# A nanobody against a Pseudomonas peptide beta-hydroxylase

An arginine on a helix near the target's C-terminus meets acidic, polar and aromatic side chains of the starting nanobody. The target is the aKG-HExxH-type peptide beta-hydroxylase of Pseudomonas aeruginosa. All structures and binding outcomes here are computed, with no affinity measurements behind them.

Target sequence: METAWPELHAQIEECVRIFGYLPDAAFRSCSAARYSGIVYLGNMDESLLDLEESIVHETGHQVLYQLGEMTRLTLPQTPLEANYVLPWSGSRRDLFGFLHAHYIYALLVKYYWRRANLDGREAAECRGRALLILSGCLKATPMLQGDANLTEQGRIIVERLAEELAELDGEIRGRVRHEREKANAEATG

Starting nanobody: QVKLEESGGGLVQAGGSLRLSCAASGSTSGIFYMGWFRQAPGKEREFVADIDLVNDDPYYADSVKGRFTIYRDNYKNTVYLQMNSLKPEDTAVYYCNAFLAIGLKDYWGQGTQVTVSS

Predicted structure:
């Protein structure tokens, strides 16, 4: 984690004060706004990559909860109805939950792509995870860009993420396709 | 396991058109890309086009851009390649391909011959 993304590792150390472990739960790791800076890890984290994903995912929640204490990302009149369908899971969320998920998954694309570029034994799995998560982020982006219930700060975050995701799209999808083309051309020789 | 069945190949004169189809069956829920590669005699297999099944986002090799169009049906298990303005250089066996992002695995059809005469 630190080798792949030193800045994120430093942010985890600043934002996460306590790791709790819940060994009997049949659930993945979670965070709660009421207990800011507390990350719970579950016994469903079965691999090193799954653990790294859980830590990055819960750190994203902590960052957004702390940001939400300082500024609003959605307008007060925002409907609480779960009208957004997450591209990654199909679960339904309100606007804030959808923005929250989008931010976290964009963070995971960046992490997995950095992890893949270390060319370790997990590099192929990291490329696959980055590609899948990226595709969901690209689908979510226009759903958020058009939403009238974002504040100015909410729009700034969405537009910054859109720019970053477009750059990652050029790198990730382009490299995966290029590697496929070379491998399949050589396999027929 | 994924099984791919191509159809639509054949003989056509230069400037003509053909439409290839590929139907996927079996364990199709993990397929990320579907598309085509081609192989001419004495040459390496080369990428032609694919479509991402999440965003319906097509991608083409430079040699076919503007002449070929890839798309899929409403059921999302069949992909089509519309080939227009065909050239003798397009003569090849066309293989349907399905790509799974998890595991970086490719599945292949048996191939369909496309022959473009002068």
């Amino acid at each position: 984690m630190e080798t792949a993304w030193p800045e994120l590792h430093a942010q985890i150390e600043e934002c996460v004060r306590i790791f709790g472990y819940l060994p009997d739960a049949a659930f993945r790791s979670c965070s709660a706004a009421r207990y800011s800076g507390i990350v719970y890890l579950g016994n469903m984290d079965e691999s090193l990559l799954d653990l790294e994903e859980s830590i990055v995912h819960e750190t994203g929640h902590q960052v957004l909860y702390q940001l939400g204490e300082m500024t609003r990302l959605t307008l007060p009149q925002t409907p609480l109805e779960a009208n957004y369908v997450l591209p990654w899971s199909g679960s339904r969320r309100d606007l804030f939950g959808f923005l929250h998920a989008h931010y976290i998954y964009a963070l995971l694309v960046k992490y997995y792509w950095r992890r893949a570029n270390l060319d370790g034994r997990e590099a192929a799995e990291c490329r696959g995870r980055a590609l899948l998560i990226l595709s969901g982020c690209l689908k979510a982006t226009p759903m958020l860009q058009g939403d009238a219930n974002l504040t100015e700060q909410g729009r700034i975050i969405v537009e910054r993420l859109a720019e970053e995701l477009a750059e990652l799209d050029g790198e990730i999808r382009g490299r995966v396709r290029h590697e496929r083309e070379k491998a399949n051309a050589e396999a027929t020789g | 396991q994924v099984k791919l069945e191509e159809s639509g190949g054949g003989l056509v004169q230069a400037g003509g058109s053909l439409r290839l189809s590929c139907a996927a069956s079996g364990s199709t829920s993990g397929i990320f890309y579907m598309g085509w590669f081609r192989q001419a005699p004495g040459k390496e297999r080369e990428f032609v086009a694919d479509i991402d099944l999440v965003n319906d986002d097509p991608y083409y090799a430079d040699s076919v851009k503007g002449r070929f169009t890839i798309y899929r049906d409403n059921y999302k298990n069949t992909v089509y390649l519309q080939m227009n303005s065909l050239k003798p250089e397009d003569t090849a066996v066309y293989y349907c391909n399905a790509f799974l992002a998890i595991g970086l695995k490719d599945y292949w059809g048996q191939g369909t011959q496309v022959t473009v005469s002068s």

Both chains are numbered sequentially, without an antibody numbering scheme. That arginine is the target's Arg180, which forms a positive stripe with Arg173 and Arg177. A neighbouring helix presents Leu131, Leu132, Ser135, Leu138 and Lys139. Each mutant is compared with the baseline, the best design so far.

## Y59L

Y59L is predicted to diminish binding sharply. Tyr59, in CDR2, lies against the target's Arg177, whereas the leucine mutant has no reliable placement. A flat ring may suit the arginine better than a short, branched chain.

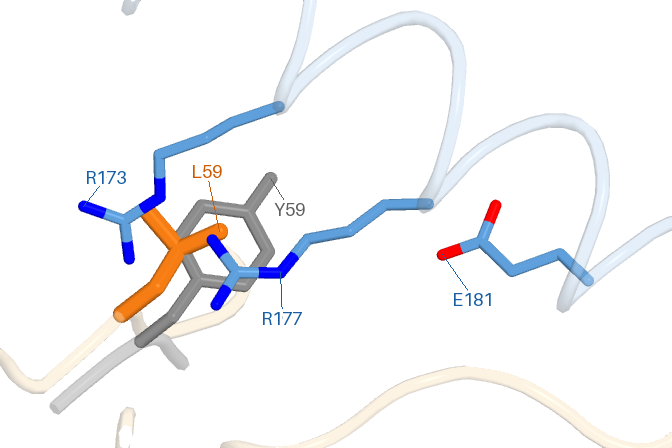
Y59L near the target's Arg173, Arg177 and Glu181, with the old side chain gray, the new one orange and target residues blue. Here and below, any dashes link polar atoms that lie close in one sampled model; the text follows the consensus of the predictions, so the two can differ.

## D57R

With D57R, computed binding goes up, making this the baseline. In CDR2, Asp57 forms a salt bridge with the target's Arg173; Arg57 instead rests on the target's Leu138. The binder's Tyr33 gains a hydrogen bond to Arg173, although Asp52 loses its bridge there and Tyr59 leaves Arg177. The benefit may come from this rearrangement, since charge alone would not suggest it.

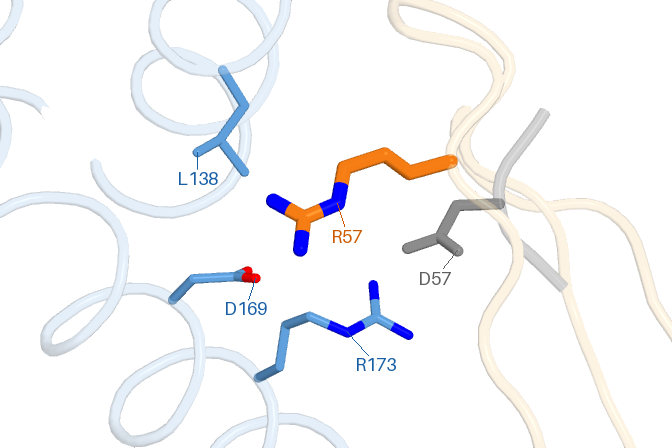
D57R with the target's Leu138, Asp169 and Arg173.

## V54N

V54N ranks higher and is carried forward. Val54 of CDR2 sits against the target's Ser135, while Asn54 only grazes Ser135 and Lys139. An amide may suit these polar neighbours, but the contacts do not clearly explain the gain.

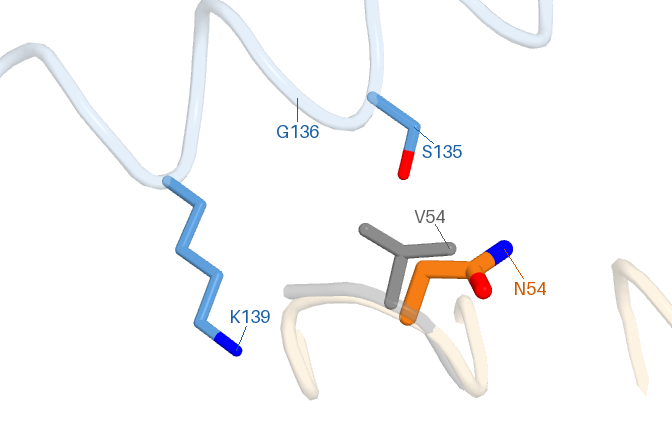
V54N with the target's Ser135, Gly136 and Lys139.

## D52L/F99W

Predicted affinity is far lower for D52L/F99W, which yields no dependable complex. In the baseline, Asp52 of CDR2 hydrogen-bonds to the target's Ser135, and Phe99 of CDR3 touches its Leu131, Val176 and Arg180. Leucine cannot make that bond and tryptophan may crowd its neighbours; either could be responsible.

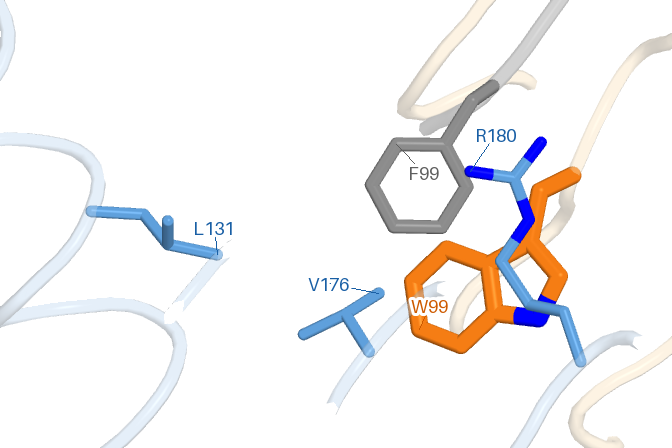
F99W with the target's Leu131, Val176 and Arg180.

## F32N/Y33E/N54D

F32N/Y33E/N54D ranks lower and is dropped. Originally, CDR1's Phe32 covers the target's Leu131, Leu132 and Ser135, while Tyr33 engages Arg173. The mutant binds in a different modelled orientation: Asn32 brushes the target's His57, Glu33 pairs with its Arg93, and Asp54 hydrogen-bonds to its His57 and His61. Losing the hydrophobic ring may release the original site, though no swap is tested alone.

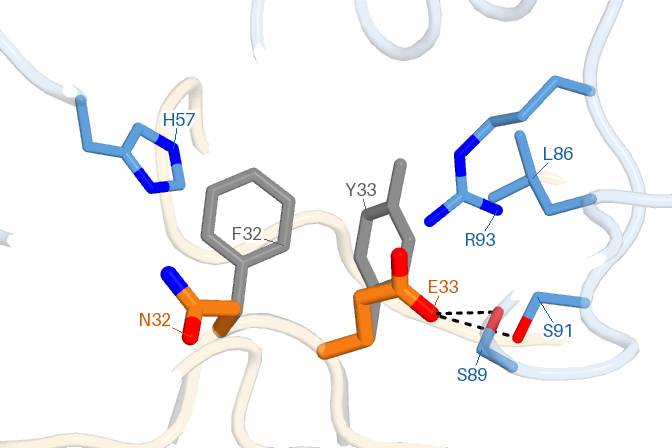
Y33E and F32N, with the binders superimposed, beside the target's His57, Leu86, Ser89, Ser91 and Arg93.

## D106L

Computed binding goes down steeply with D106L. Asp106, in CDR3, forms a salt bridge with the target's Arg180, and with leucine the nanobody finds no convincing position. This single swap suggests that Arg180 needs an acidic partner here.

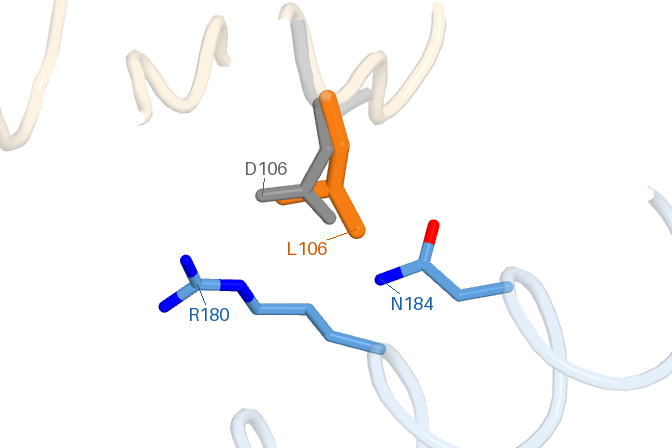
D106L overlaid on the baseline complex, with the target's Arg180 and Asn184.

## F99Y/D106Q

F99Y/D106Q is predicted to diminish binding greatly. Tyr99 keeps the contacts with the target's Val176 and Arg180 but loses Leu131. Gln106 still touches Arg180, trading the salt bridge for a hydrogen bond to its backbone. The missing charge fits the D106L result, although the added hydroxyl could also hurt.

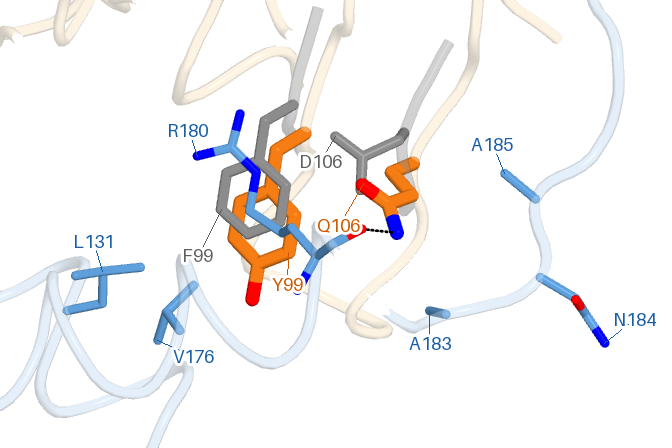
F99Y and D106Q with the target's Leu131, Val176, Arg180, Ala183, Asn184 and Ala185.

## Y33E/N55L

Y33E/N55L is predicted to boost binding and becomes the baseline. Where Tyr33 hydrogen-bonds to the target's Arg173, Glu33 forms salt bridges with both Arg173 and Arg180. In CDR2, Leu55 gives up asparagine's hydrogen bond to the Ser135 backbone but packs against the target's Leu138 as well as Lys139. The binder's Asn54 picks up that backbone bond, and Asp52 regains Arg173.

Both swaps make chemical sense, so they share the credit. Glu33 also appears in an earlier, lower-ranked mutant, showing that a swap must be read alongside its companions.

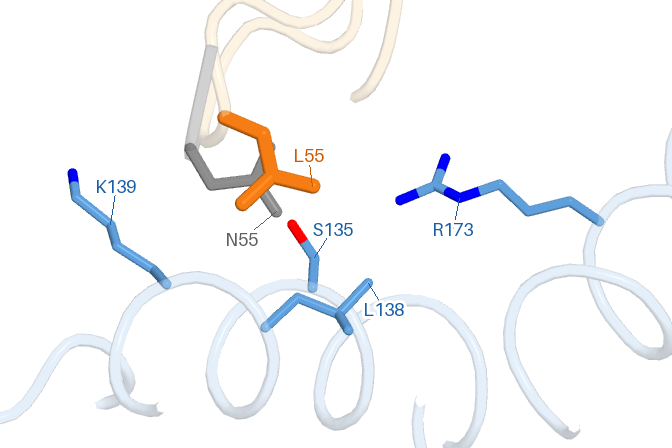
N55L with the target's Ser135, Leu138, Lys139 and Arg173.

## N54S/Y59M/A101D

N54S/Y59M/A101D ranks far lower, with no trustworthy binding mode. Serine may be too short to copy Asn54's bonds to the target's Ser135, and methionine removes the ring from Arg177. In CDR3, aspartate puts a charge where Ala101 meets the target's greasy Leu131 and Leu132. Any of these could contribute.

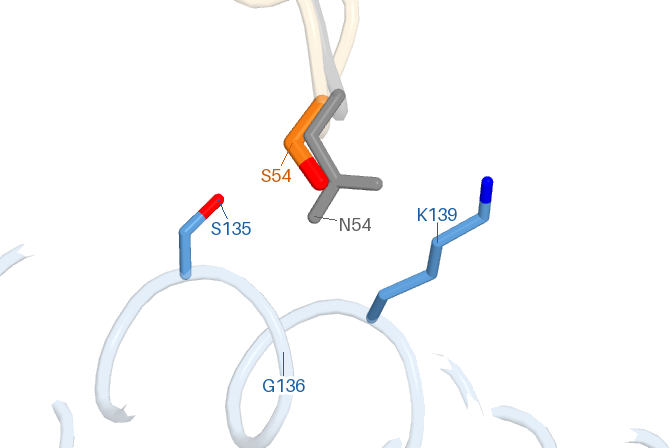
N54S overlaid on the baseline complex, with the target's Ser135, Gly136 and Lys139.

## L55F

Predicted affinity is much lower with L55F. Leu55 nestles against the target's Leu138 and Lys139, but the phenylalanine mutant cannot be placed with confidence. Both side chains are hydrophobic, so size or shape is the likely problem.

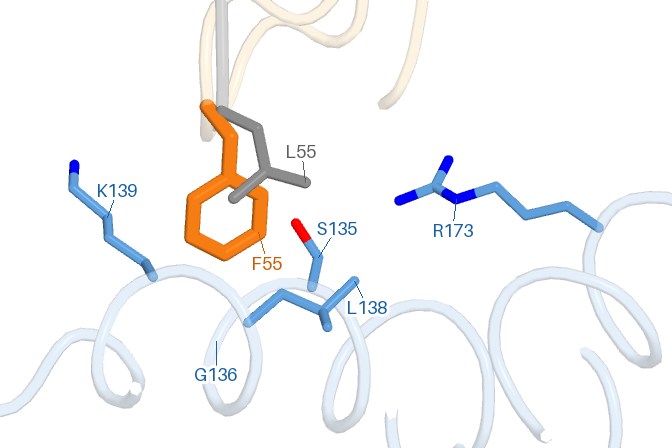
L55F overlaid on the baseline complex, with the target's Ser135, Gly136, Leu138, Lys139 and Arg173.

## P58L

For P58L, computed binding goes down. Neither residue at this CDR2 position holds a steady contact, yet the binder's Phe32 loses the target's Arg173 and Tyr59 loses Arg177. Proline's rigidity may help position the side chains that do touch.

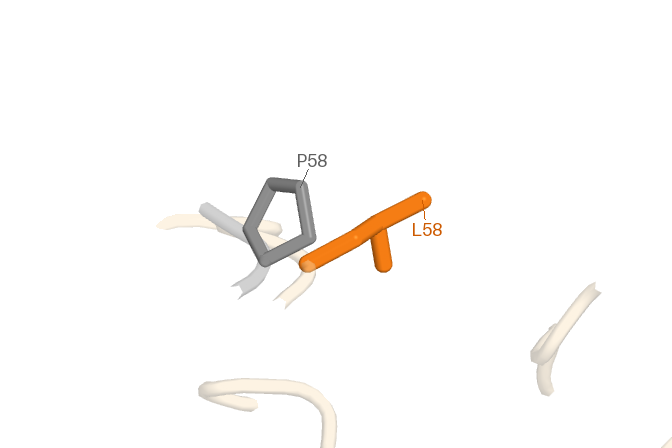
P58L, with no target residue near enough to draw.

## D52L/F99E/L104P

D52L/F99E/L104P ranks much lower, and its placement is uncertain. The swaps remove Asp52's bridge to the target's Arg173, put a charge where Phe99 meets Leu131 and Val176, and replace CDR3's Leu104, which touches the target's Ala124. Proline could also bend the loop. Both D52L mutants fare badly, but both alter Phe99 too.

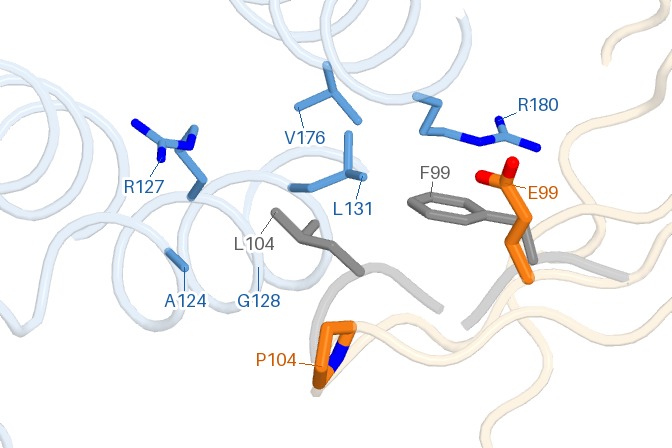
F99E and L104P overlaid on the baseline complex, with the target's Ala124, Arg127, Gly128, Leu131, Val176 and Arg180.

## D50S/R57N/N97K

Computed binding goes down heavily for D50S/R57N/N97K, leaving no reliable complex. In the baseline, CDR2's Asp50 pairs with the target's Arg177, and Arg57 now pairs with its Asp169, despite lying near the like-charged Arg173. Neither salt bridge is possible with the replacements. Lysine also brings positive charge to where CDR3's Asn97 hydrogen-bonds to the target's Arg180, plausibly causing repulsion.

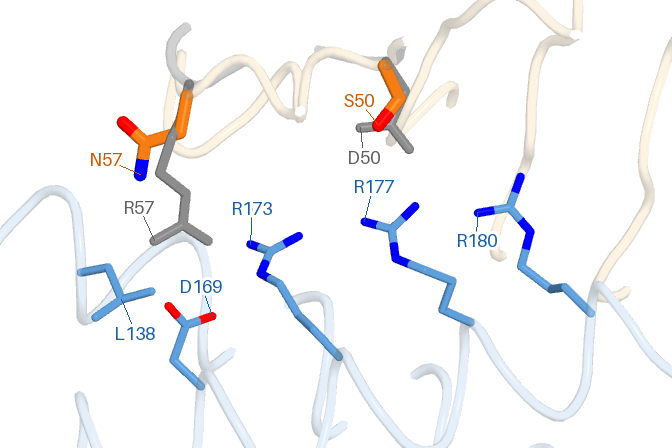
D50S and R57N overlaid on the baseline complex, with the target's Leu138, Asp169, Arg173, Arg177 and Arg180.

## F32W/L55N/L104V

F32W/L55N/L104V is predicted to diminish binding severely, and no clear arrangement emerges. Tryptophan may overfill Phe32's place against the target's Leu131, Leu132, Ser135 and Arg173. Asparagine may forfeit Leu55's contact with Leu138, and valine may fall short of Ala124. Earlier baselines tolerate Asn55, so that swap alone is an unlikely explanation.

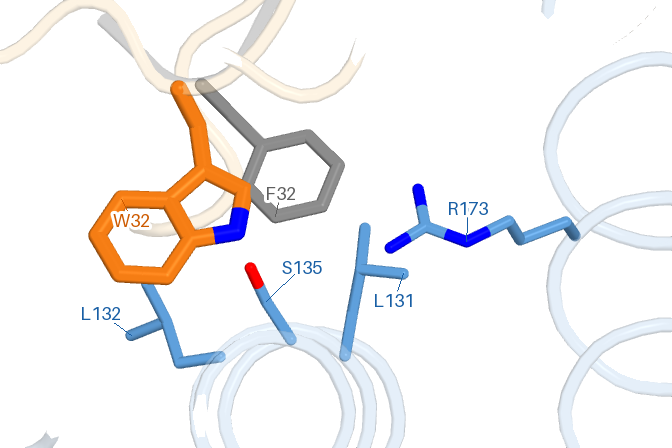
F32W with the target's Leu131, Leu132, Ser135 and Arg173.

## I102R/L104M/D106E

Predicted affinity is higher for I102R/L104M/D106E, and these CDR3 swaps are kept. The nanobody shifts: Arg102 makes no steady contact where Ile102 touched the target's Leu132, and Met104 lies on Gly128 and Arg129 instead of Ala124. Glu106 preserves the salt bridge to Arg180 and also packs against it.

Framework residues Phe37 and Phe47 gain contacts along the target's arginine helix, while Arg57 loses Asp169. The longer acid may suit the shifted position, but its contribution is not isolated.

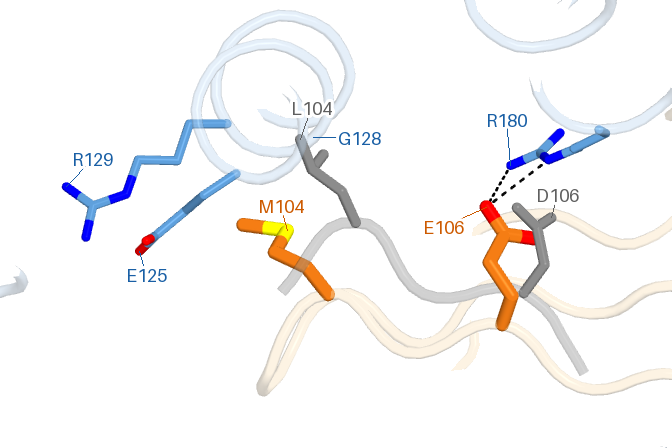
L104M and D106E, with the binders superimposed, beside the target's Glu125, Gly128, Arg129 and Arg180.

## The resulting design

The best design carries Y33E/V54N/N55L/D57R/I102R/L104M/D106E. It ranks far higher than the start, and its interface is predicted with confidence.

Final nanobody: QVKLEESGGGLVQAGGSLRLSCAASGSTSGIFEMGWFRQAPGKEREFVADIDLNLDRPYYADSVKGRFTIYRDNYKNTVYLQMNSLKPEDTAVYYCNAFLARGMKEYWGQGTQVTVSS

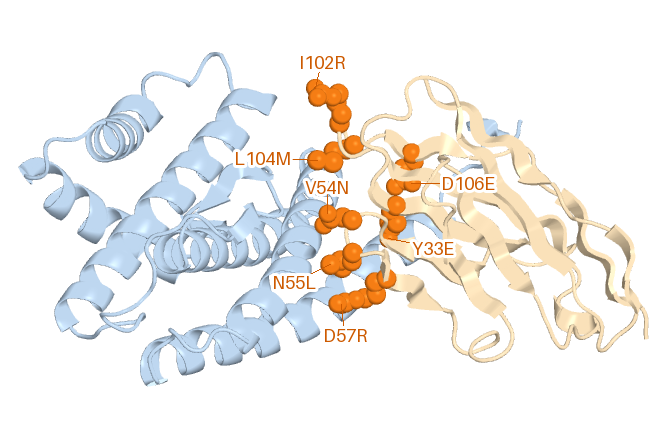
The final complex, with the target pale blue, the binder pale orange and side chains that differ from the start as orange spheres.

## What this target wants

The predictions favor acids at binder positions 33, 50, 52 and 106, facing the target's Arg173, Arg177 and Arg180. Tyr59 adds a ring against Arg173 and Arg177, with Pro58 apparently supporting it.

On the other helix, they favor binder Phe32, Phe99 and Ala101 over the target's Leu131 and Leu132. Polar Asn54 suits the target's Ser135, Leu55 fits its Leu138 and Lys139, and Met104 reaches its Gly128 and Arg129. Arginine outperforms aspartate at binder position 57, though its role is unclear.

The clearest things to avoid, from single swaps, are leucine at binder positions 58, 59 or 106 and phenylalanine at 55. Combined swaps more tentatively warn against extra bulk or polarity over the target's leucines, and against positive charge beside its Arg180.